The target is a fungal redoxin domain-containing protein.

Target sequence: MAQHSFPVPTNIPAPVDDGGAKHLKGNDIPAVQLPSTSGEKVDLSTLPGLNIIFLYPRTAAPGETVPDEWNSIPGARGCTPQACSFRDASDDILSNGVEKIFGVSTQGTAYQQELRERTRLPYHMLSDEKLDLVKAMRLPTMEWEVKTLIKRMALAVQDGKVVHVWYPVFPPDRNAGDVLQWLKTR

Starting binder: GITLREYLRQKREEYLAKVKDEKRRAQIRKLFEEYLEAYLAQGPDEDNWSEEEGDEIAEMLILMAAFP

The two are predicted to dock like this:
């Protein structure tokens, strides 16, 4: 697994930078409690040290027939390769001074636990199903089937302060490599 | 012996045999081919691979195709 790269197809639609994350760098993460796949609640504003947070729209459930329309929405497709790229790079990321890696979406914890188990992610996922983090940070979102989804991005958070933002993230499979490159060159 | 791409397509069909919905099978087949072509564009050795490697690659291609 760790020796193979899985690029996304070149024909998937790329997101457009809408400027929706321009306000994030330099600001404190607000105090918001998020359910975790660890069974605890996590407040990102209280985490010591440098932490890497990637955020994604959604994954499908097992057996779900995903409408073809999903695959044509810019930036929607690719949560699996994004999450797996962080899995495959996780040891390197952590060895470069990162305390923890988290994945964040507006899906519920049960959804996120299934993804974590299916793909064997070594890190935990946080659920913003209530949209508390989305609203408090004014995160960029999209609407899908009456659900609010977070647009794909990543954050470096140092002692509760956003010190770097990756947005838009494209292609999704390169997100972890871009994070690792930043860690090695900062 | 068979090439890596032949093996990966065999693994796709083994997975699809368990998928009952014809529309979902067709969707997974299409997406699998897209991810397979992206993977092969990196130039892996199609004639020199282990079964363990092939199984790992197949698992990821299936995951990406079935959970877009």
């Amino acid at each position: 697994m760790a020796q193979h790269s899985f690029p996304v197809p070149t024909n998937i639609p790329a997101p457009v930078d809408d400027g929706g994350a321009k306000h994030l760098k330099g600001n404190d993460i607000p105090a918001v409690q998020l359910p975790s796949t660890s069974g605890e609640k996590v407040d990102l504003s209280t985490l010591p040290g440098l932490n890497i947070i990637f955020l994604y729209p959604r994954t499908a459930a097992p057996g779900e027939t995903v409408p073809d329309e999903w695959n044509s929405i810019p930036g929607a497709r690719g949560c699996t390769p994004q999450a797996c790229s962080f899995r495959d790079a996780s040891d390197d990321i952590l060895s470069n001074g990162v305390e923890k890696i988290f994945g964040v979406s507006t899906q519920g914890t049960a959804y996120q636990q299934e993804l974590r188990e299916r793909t064997r992610l070594p890190y935990h996922m946080l659920s913003d199903e209530k949209l508390d983090l989305v609203k408090a940070m004014r995160l960029p979102t999209m609407e899908w089937e009456v659900k609010t989804l977070i647009k794909r991005m990543a954050l470096a958070v140092q002692d509760g302060k956003v010190v770097h933002v990756w947005y838009p993230v494209f292609p999704p499979d390169r997100n972890a490599g871009d994070v690792l490159q930043w860690l090695k060159t900062r | 012996g068979i090439t890596l791409r032949e093996y990966l397509r065999q693994k796709r069909e083994e997975y699809l045999a368990k998928v009952k919905d014809e529309k979902r099978r067709a969707q997974i087949r299409k997406l699998f081919e897209e991810y397979l072509e992206a993977y092969l564009a990196q130039g892996p050795d199609e004639d020199n691979w282990s079964e363990e490697e092939g199984d790992e690659i197949a698992e990821m291609l299936i995951l990406m195709a079935a959970f877009p």

All structures and shifts in binding described here are computed, and none has been checked by measurement.

The first variant combines Leu31→Asn in the binder's second helix with Met60→Gln in its third. It is a better predicted binder and becomes the working design. Leu31 only grazes the target, whereas Asn31 hydrogen-bonds to target Asn71. Gln60 keeps methionine's packing against target Phe6 and Cys84 and adds a hydrogen bond to Arg87. Both amides find polar partners, so either could account for the gain.

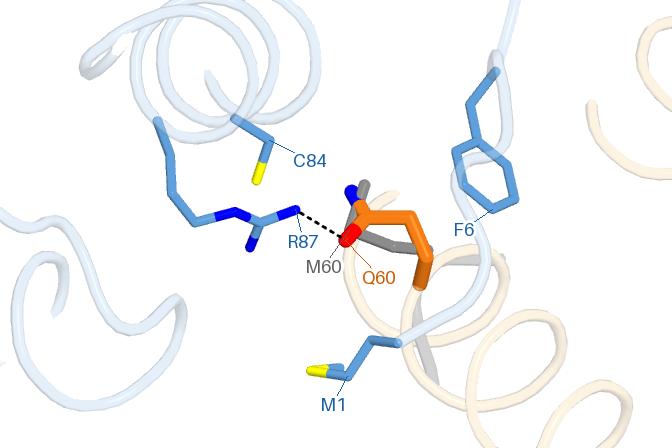
Met60→Gln, with the old side chain in gray, the new in orange, and target residues including Phe6, Cys84 and Arg87 in blue. Here and below, any dashes link polar atoms that lie close in one sampled model; the text goes by what most predictions agree on, which may be fewer bonds.

Arg24→Glu and Gln42→Asp, both in the second helix, weaken predicted binding and are dropped. Arg24 lies along target Gly63 to Thr65 and hydrogen-bonds to the Glu64 backbone, while Gln42 bonds to the backbone of target Ser5. The shorter carboxylates cannot donate such bonds and hardly reach the target.

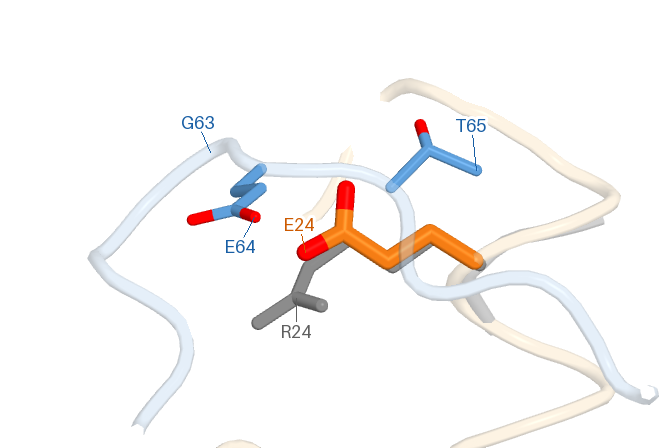
Arg24→Glu beside target Gly63, Glu64 and Thr65.

Tyr35→Phe in the second helix, with Glu59→Asp in the third, is expected to reduce affinity sharply and is not kept. Phe35 preserves the ring's contacts with target Val8, Pro9 and Pro81, but the shorter Asp59 loses the salt bridge to target Arg120. That points toward position 59, though a role for the tyrosine hydroxyl cannot be excluded.

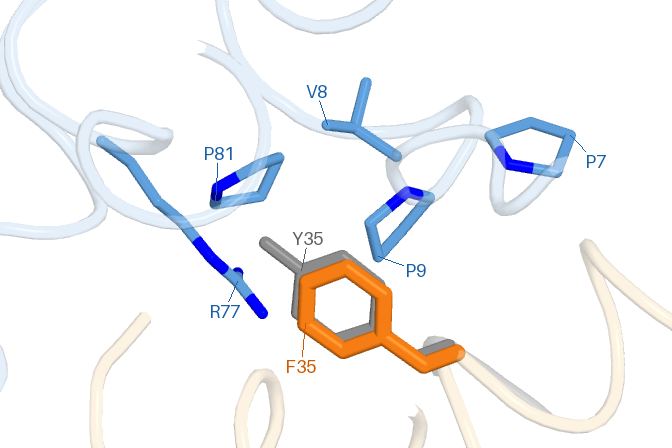
Tyr35→Phe among target Val8, Pro9, Arg77 and Pro81.

Arg24→Asn alone leaves predicted binding about the same, so arginine stays. Asparagine still rests against target Thr65 but gives up Gly63 and Glu64, suggesting that arginine's wider reach along this loop is dispensable.

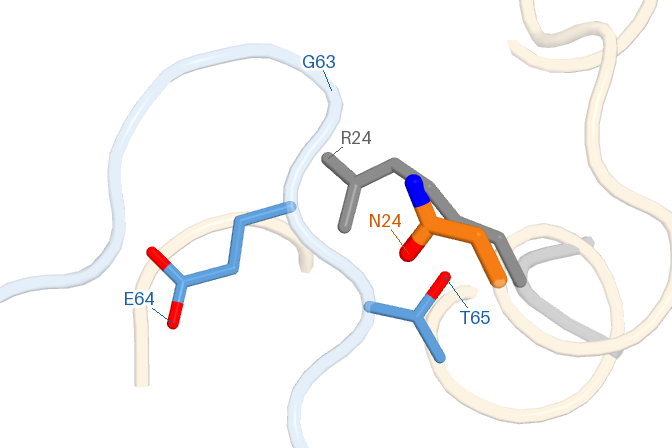
Arg24→Asn near target Gly63, Glu64 and Thr65.

With Arg9→Glu in the first helix and Pro68→Gly at the C-terminus, predicted binding is stronger, and both join the working design. Neither residue at position 9 makes a lasting target contact. Pro68 leans on target Val66, whereas Gly68 forms backbone hydrogen bonds with target Gly78 and Cys79. Binder Lys30 also gains a salt bridge to target Asp68. Glycine's flexibility and free backbone NH plausibly help the terminus settle, although the two changes are not tested separately.

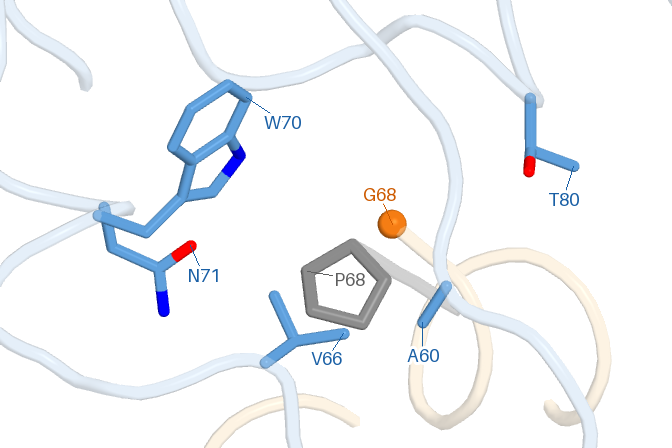
Pro68→Gly with target Val66, Trp70 and Thr80.

Pairing Gln42→Asp with Gly68→Tyr gives a far poorer predicted binder, which is set aside. Asp42 again loses the bond to target Ser5. Tyr68 retains the terminal backbone bonding and adds packing against target Val66 and Trp70, but binder Arg24 and Gln27 lose contacts with the neighbouring target loop. The cost could come from the shortened residue 42, the bulky ring, or both.

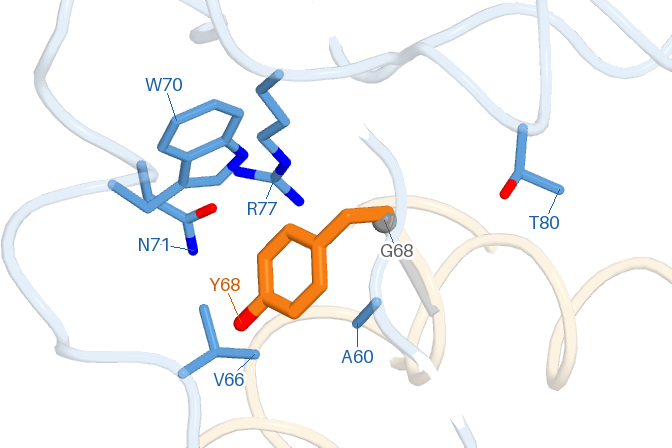
Gly68→Tyr amid target Val66, Trp70, Asn71 and Thr80.

Tyr35→Val greatly weakens predicted binding and is discarded. Tyrosine spans target Val8, Pro9 and Pro81, and a short, branched valine probably cannot fill that space. The variant cannot be placed reliably on the target, so its new contacts are unknown.

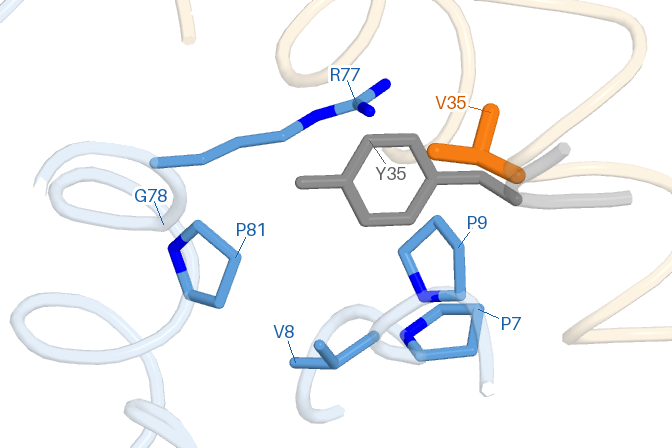
Tyr35→Val with target Val8, Pro9 and Pro81.

At the end of the third helix, Ala66→Phe and Phe67→Lys are expected to reduce affinity greatly, and neither is retained. Phe66 merely brushes target Val66. Lys67 gains a salt bridge to target Glu114, but surrenders the ring's packing against target Ala61 and Pro62 and brings a positive charge close to Arg118. Lost packing and repulsion may outweigh the new ion pair.

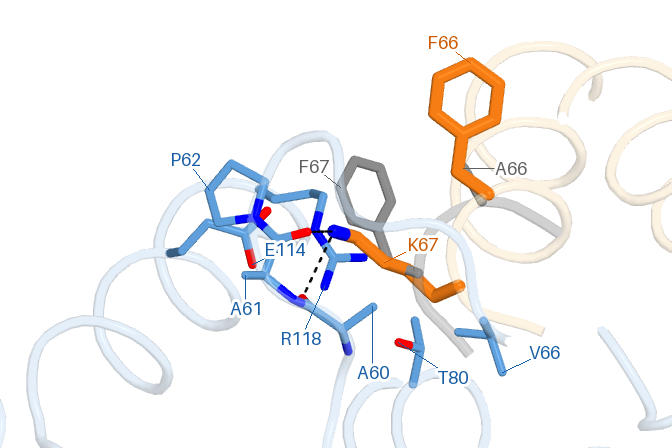
Phe67→Lys and Ala66→Phe near target Pro62, Val66, Glu114 and Arg118.

Arg24→Asn is tried again, now alongside Glu9 and Gly68. This time it yields a better predicted binder and enters the working design. Arginine's contacts with target Gly63 and Glu64 give way to packing and a hydrogen bond with Thr65. That bond is absent in the earlier attempt, so the effect of this change seems to depend on the rest of the binder.

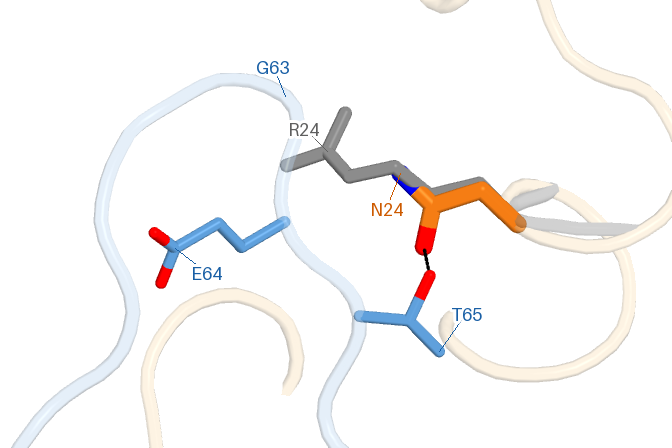
Arg24→Asn alongside target Gly63, Glu64 and Thr65.

Gly68→Met makes little difference to predicted affinity, and glycine remains. Methionine nestles against target Arg58, Thr59, Ala60 and Trp70, but binder Gln27 and Asn31 lose hydrogen bonds to target Asp68 and Val66, respectively. The gains and losses may cancel.

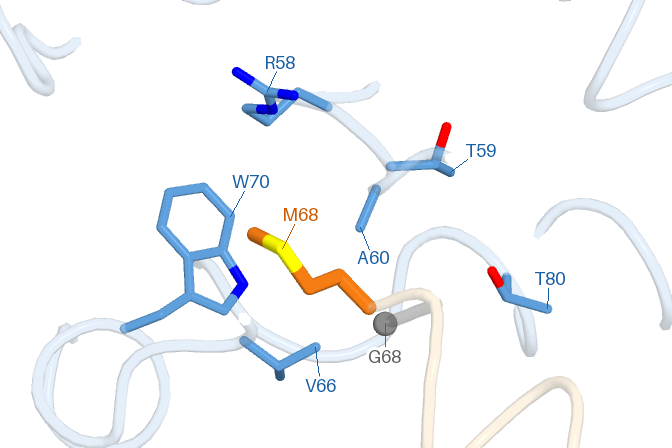
Gly68→Met among target Arg58, Thr59, Ala60 and Trp70.

The variant with Gln60→Phe and Met64→Phe, a turn apart in the third helix, is a much poorer predicted binder and goes no further. Phe60 cannot keep the hydrogen bond to target Arg87, and Phe64 leaves target Phe6 for Gly78 and Pro172. Both rings touch target Pro81, while binder Tyr35 loses its hold on that residue and on target Val8. The added bulk appears to disturb the existing fit.

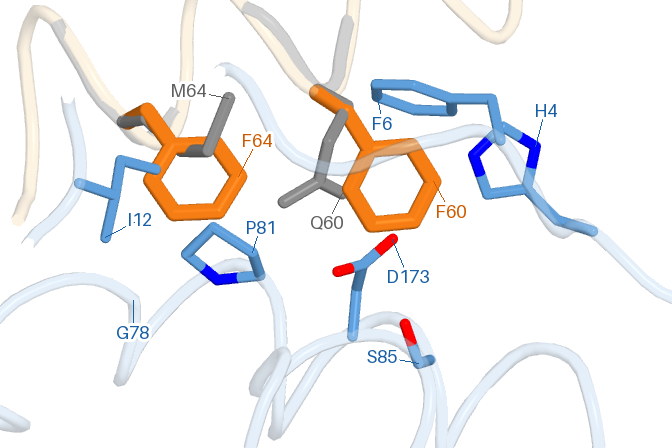
Gln60→Phe and Met64→Phe near target Phe6, Gly78 and Pro81, with the old binder overlaid on the new pose.

After Asn24→Ser, predicted binding is essentially unchanged, and the working design keeps asparagine. Serine only skims target Thr65 and lacks the hydrogen bond, so that bond alone does not explain asparagine's earlier advantage.

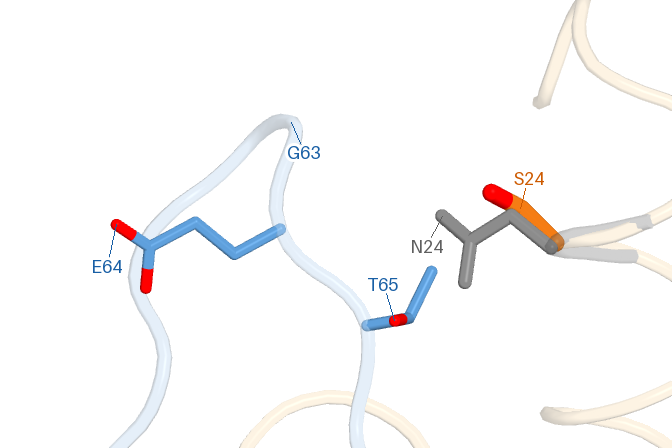
Asn24→Ser beside target Gly63, Glu64 and Thr65.

Ala38→Phe in the second helix and Ile57→Leu in the third make predicted binding far weaker, so both are left behind. Alanine fits against target Pro7, while the larger ring lies on Pro9 and Asn11 instead. Leu57 keeps target Phe6 but loses His4. Binder Tyr35 again parts from target Val8 and Pro81, hinting that the pair disrupts packing along the target's N-terminal segment.

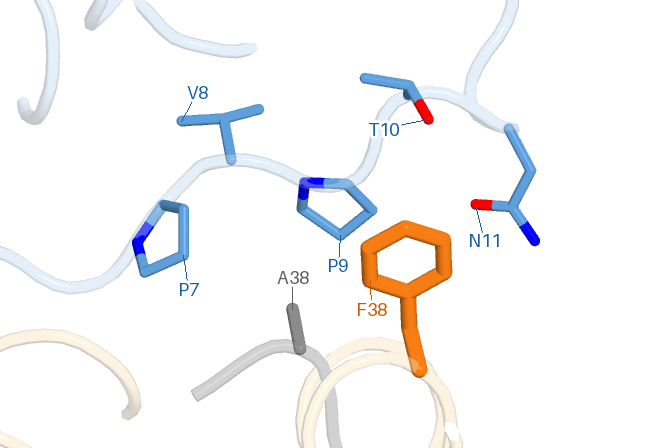
Ala38→Phe along target Pro7, Pro9 and Asn11.

A large drop in affinity is expected from Ala66→Ile with Gly68→Pro, and the working design stands. Ile66, like alanine, scarcely meets the target. Proline, which has no backbone NH, trades the bonds to target Gly78, Cys79 and Thr80 for contact with Val66. This agrees with the earlier gain when proline is replaced, though isoleucine may contribute.

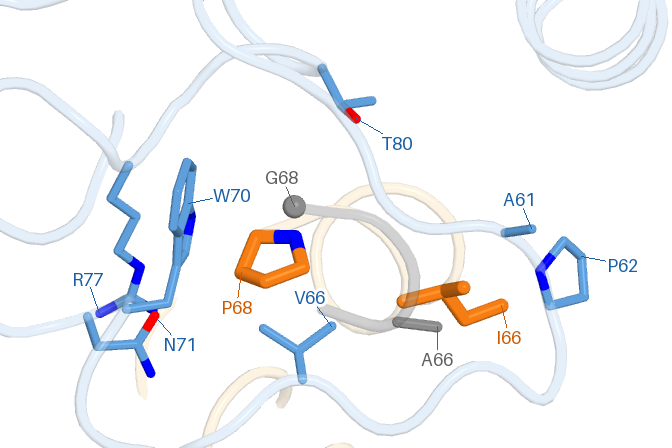
Gly68→Pro and Ala66→Ile near target Pro62, Val66, Trp70 and Thr80.

Ala66→Val with Gly68→Asn is a comparable predicted binder and is not adopted. Val66 stays at the fringe of the interface. Asn68 preserves backbone bonds with target Cys79 and Thr80 and uses its side chain to bond with target Arg58, Gly78 and Trp70. These extra bonds may only repay the cost of removing water from the amide.

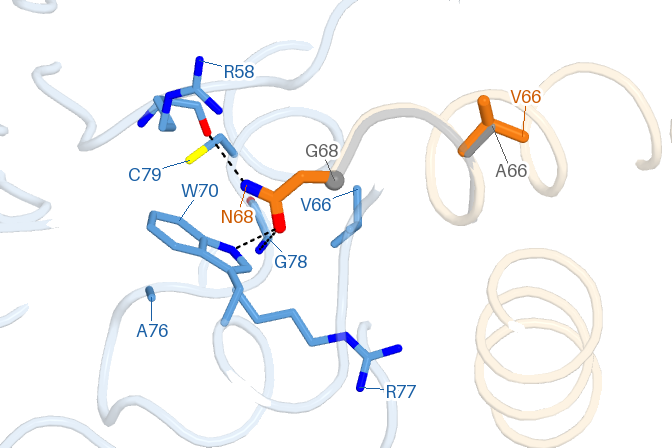
Gly68→Asn and Ala66→Val with target Arg58, Trp70, Gly78 and Cys79.

Leu61→Phe in the third helix is expected to reduce affinity, so leucine is retained. Either side chain contacts target Phe6, but with the ring present, binder Ala38 loses its contact with target Pro7. The larger residue may nudge this target segment out of place.

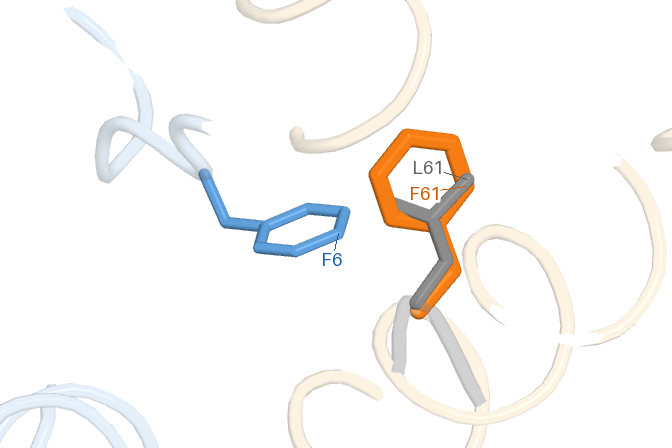
Leu61→Phe next to target Phe6.

The best design overall carries Arg9→Glu, Arg24→Asn, Leu31→Asn, Met60→Gln and Pro68→Gly. It is a far better predicted binder than the start, with a confidently modelled interface.

Final binder: GITLREYLEQKREEYLAKVKDEKNRAQIRKNFEEYLEAYLAQGPDEDNWSEEEGDEIAEQLILMAAFG

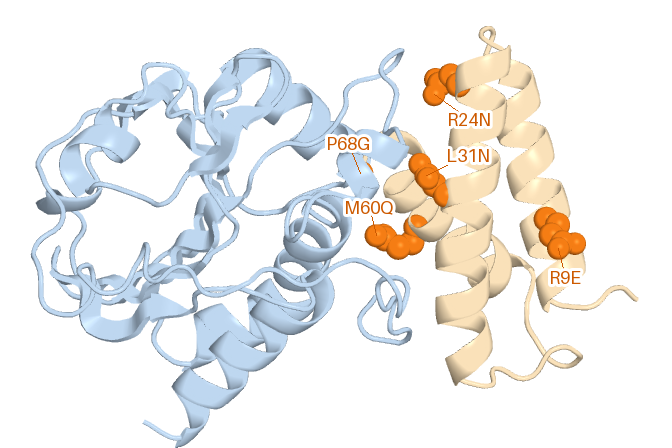
The final complex, with the target in pale blue, the binder in pale orange, and side chains that differ from the start as orange spheres.

Against this target, the predictions favor a closely fitted, largely nonpolar core. Binder Tyr35 covers target Val8, Pro9 and Pro81, a small Ala38 meets target Pro7, and binder Ile57, Leu61 and Met64 surround target Phe6. Shrinking position 35 to valine or putting phenylalanine at 61 is disfavored, as are the paired changes that bring rings to 38, 60 and 64.

Around that core, they favor polar side chains long enough to reach their partners: Asn31 for target Asn71, Gln42 for target Ser5, Glu59 for target Arg120 and Gln60 for target Arg87. These preferences rest on paired changes, as do the cautions against aspartate at 42 or 59 and lysine in place of the aromatic Phe67. Position 24 suits a small neutral polar residue, either asparagine or serine. At position 68, the predictions favor a backbone free to hydrogen-bond with target Gly78 to Thr80: glycine suffices, methionine and asparagine are tolerated, and proline is best avoided.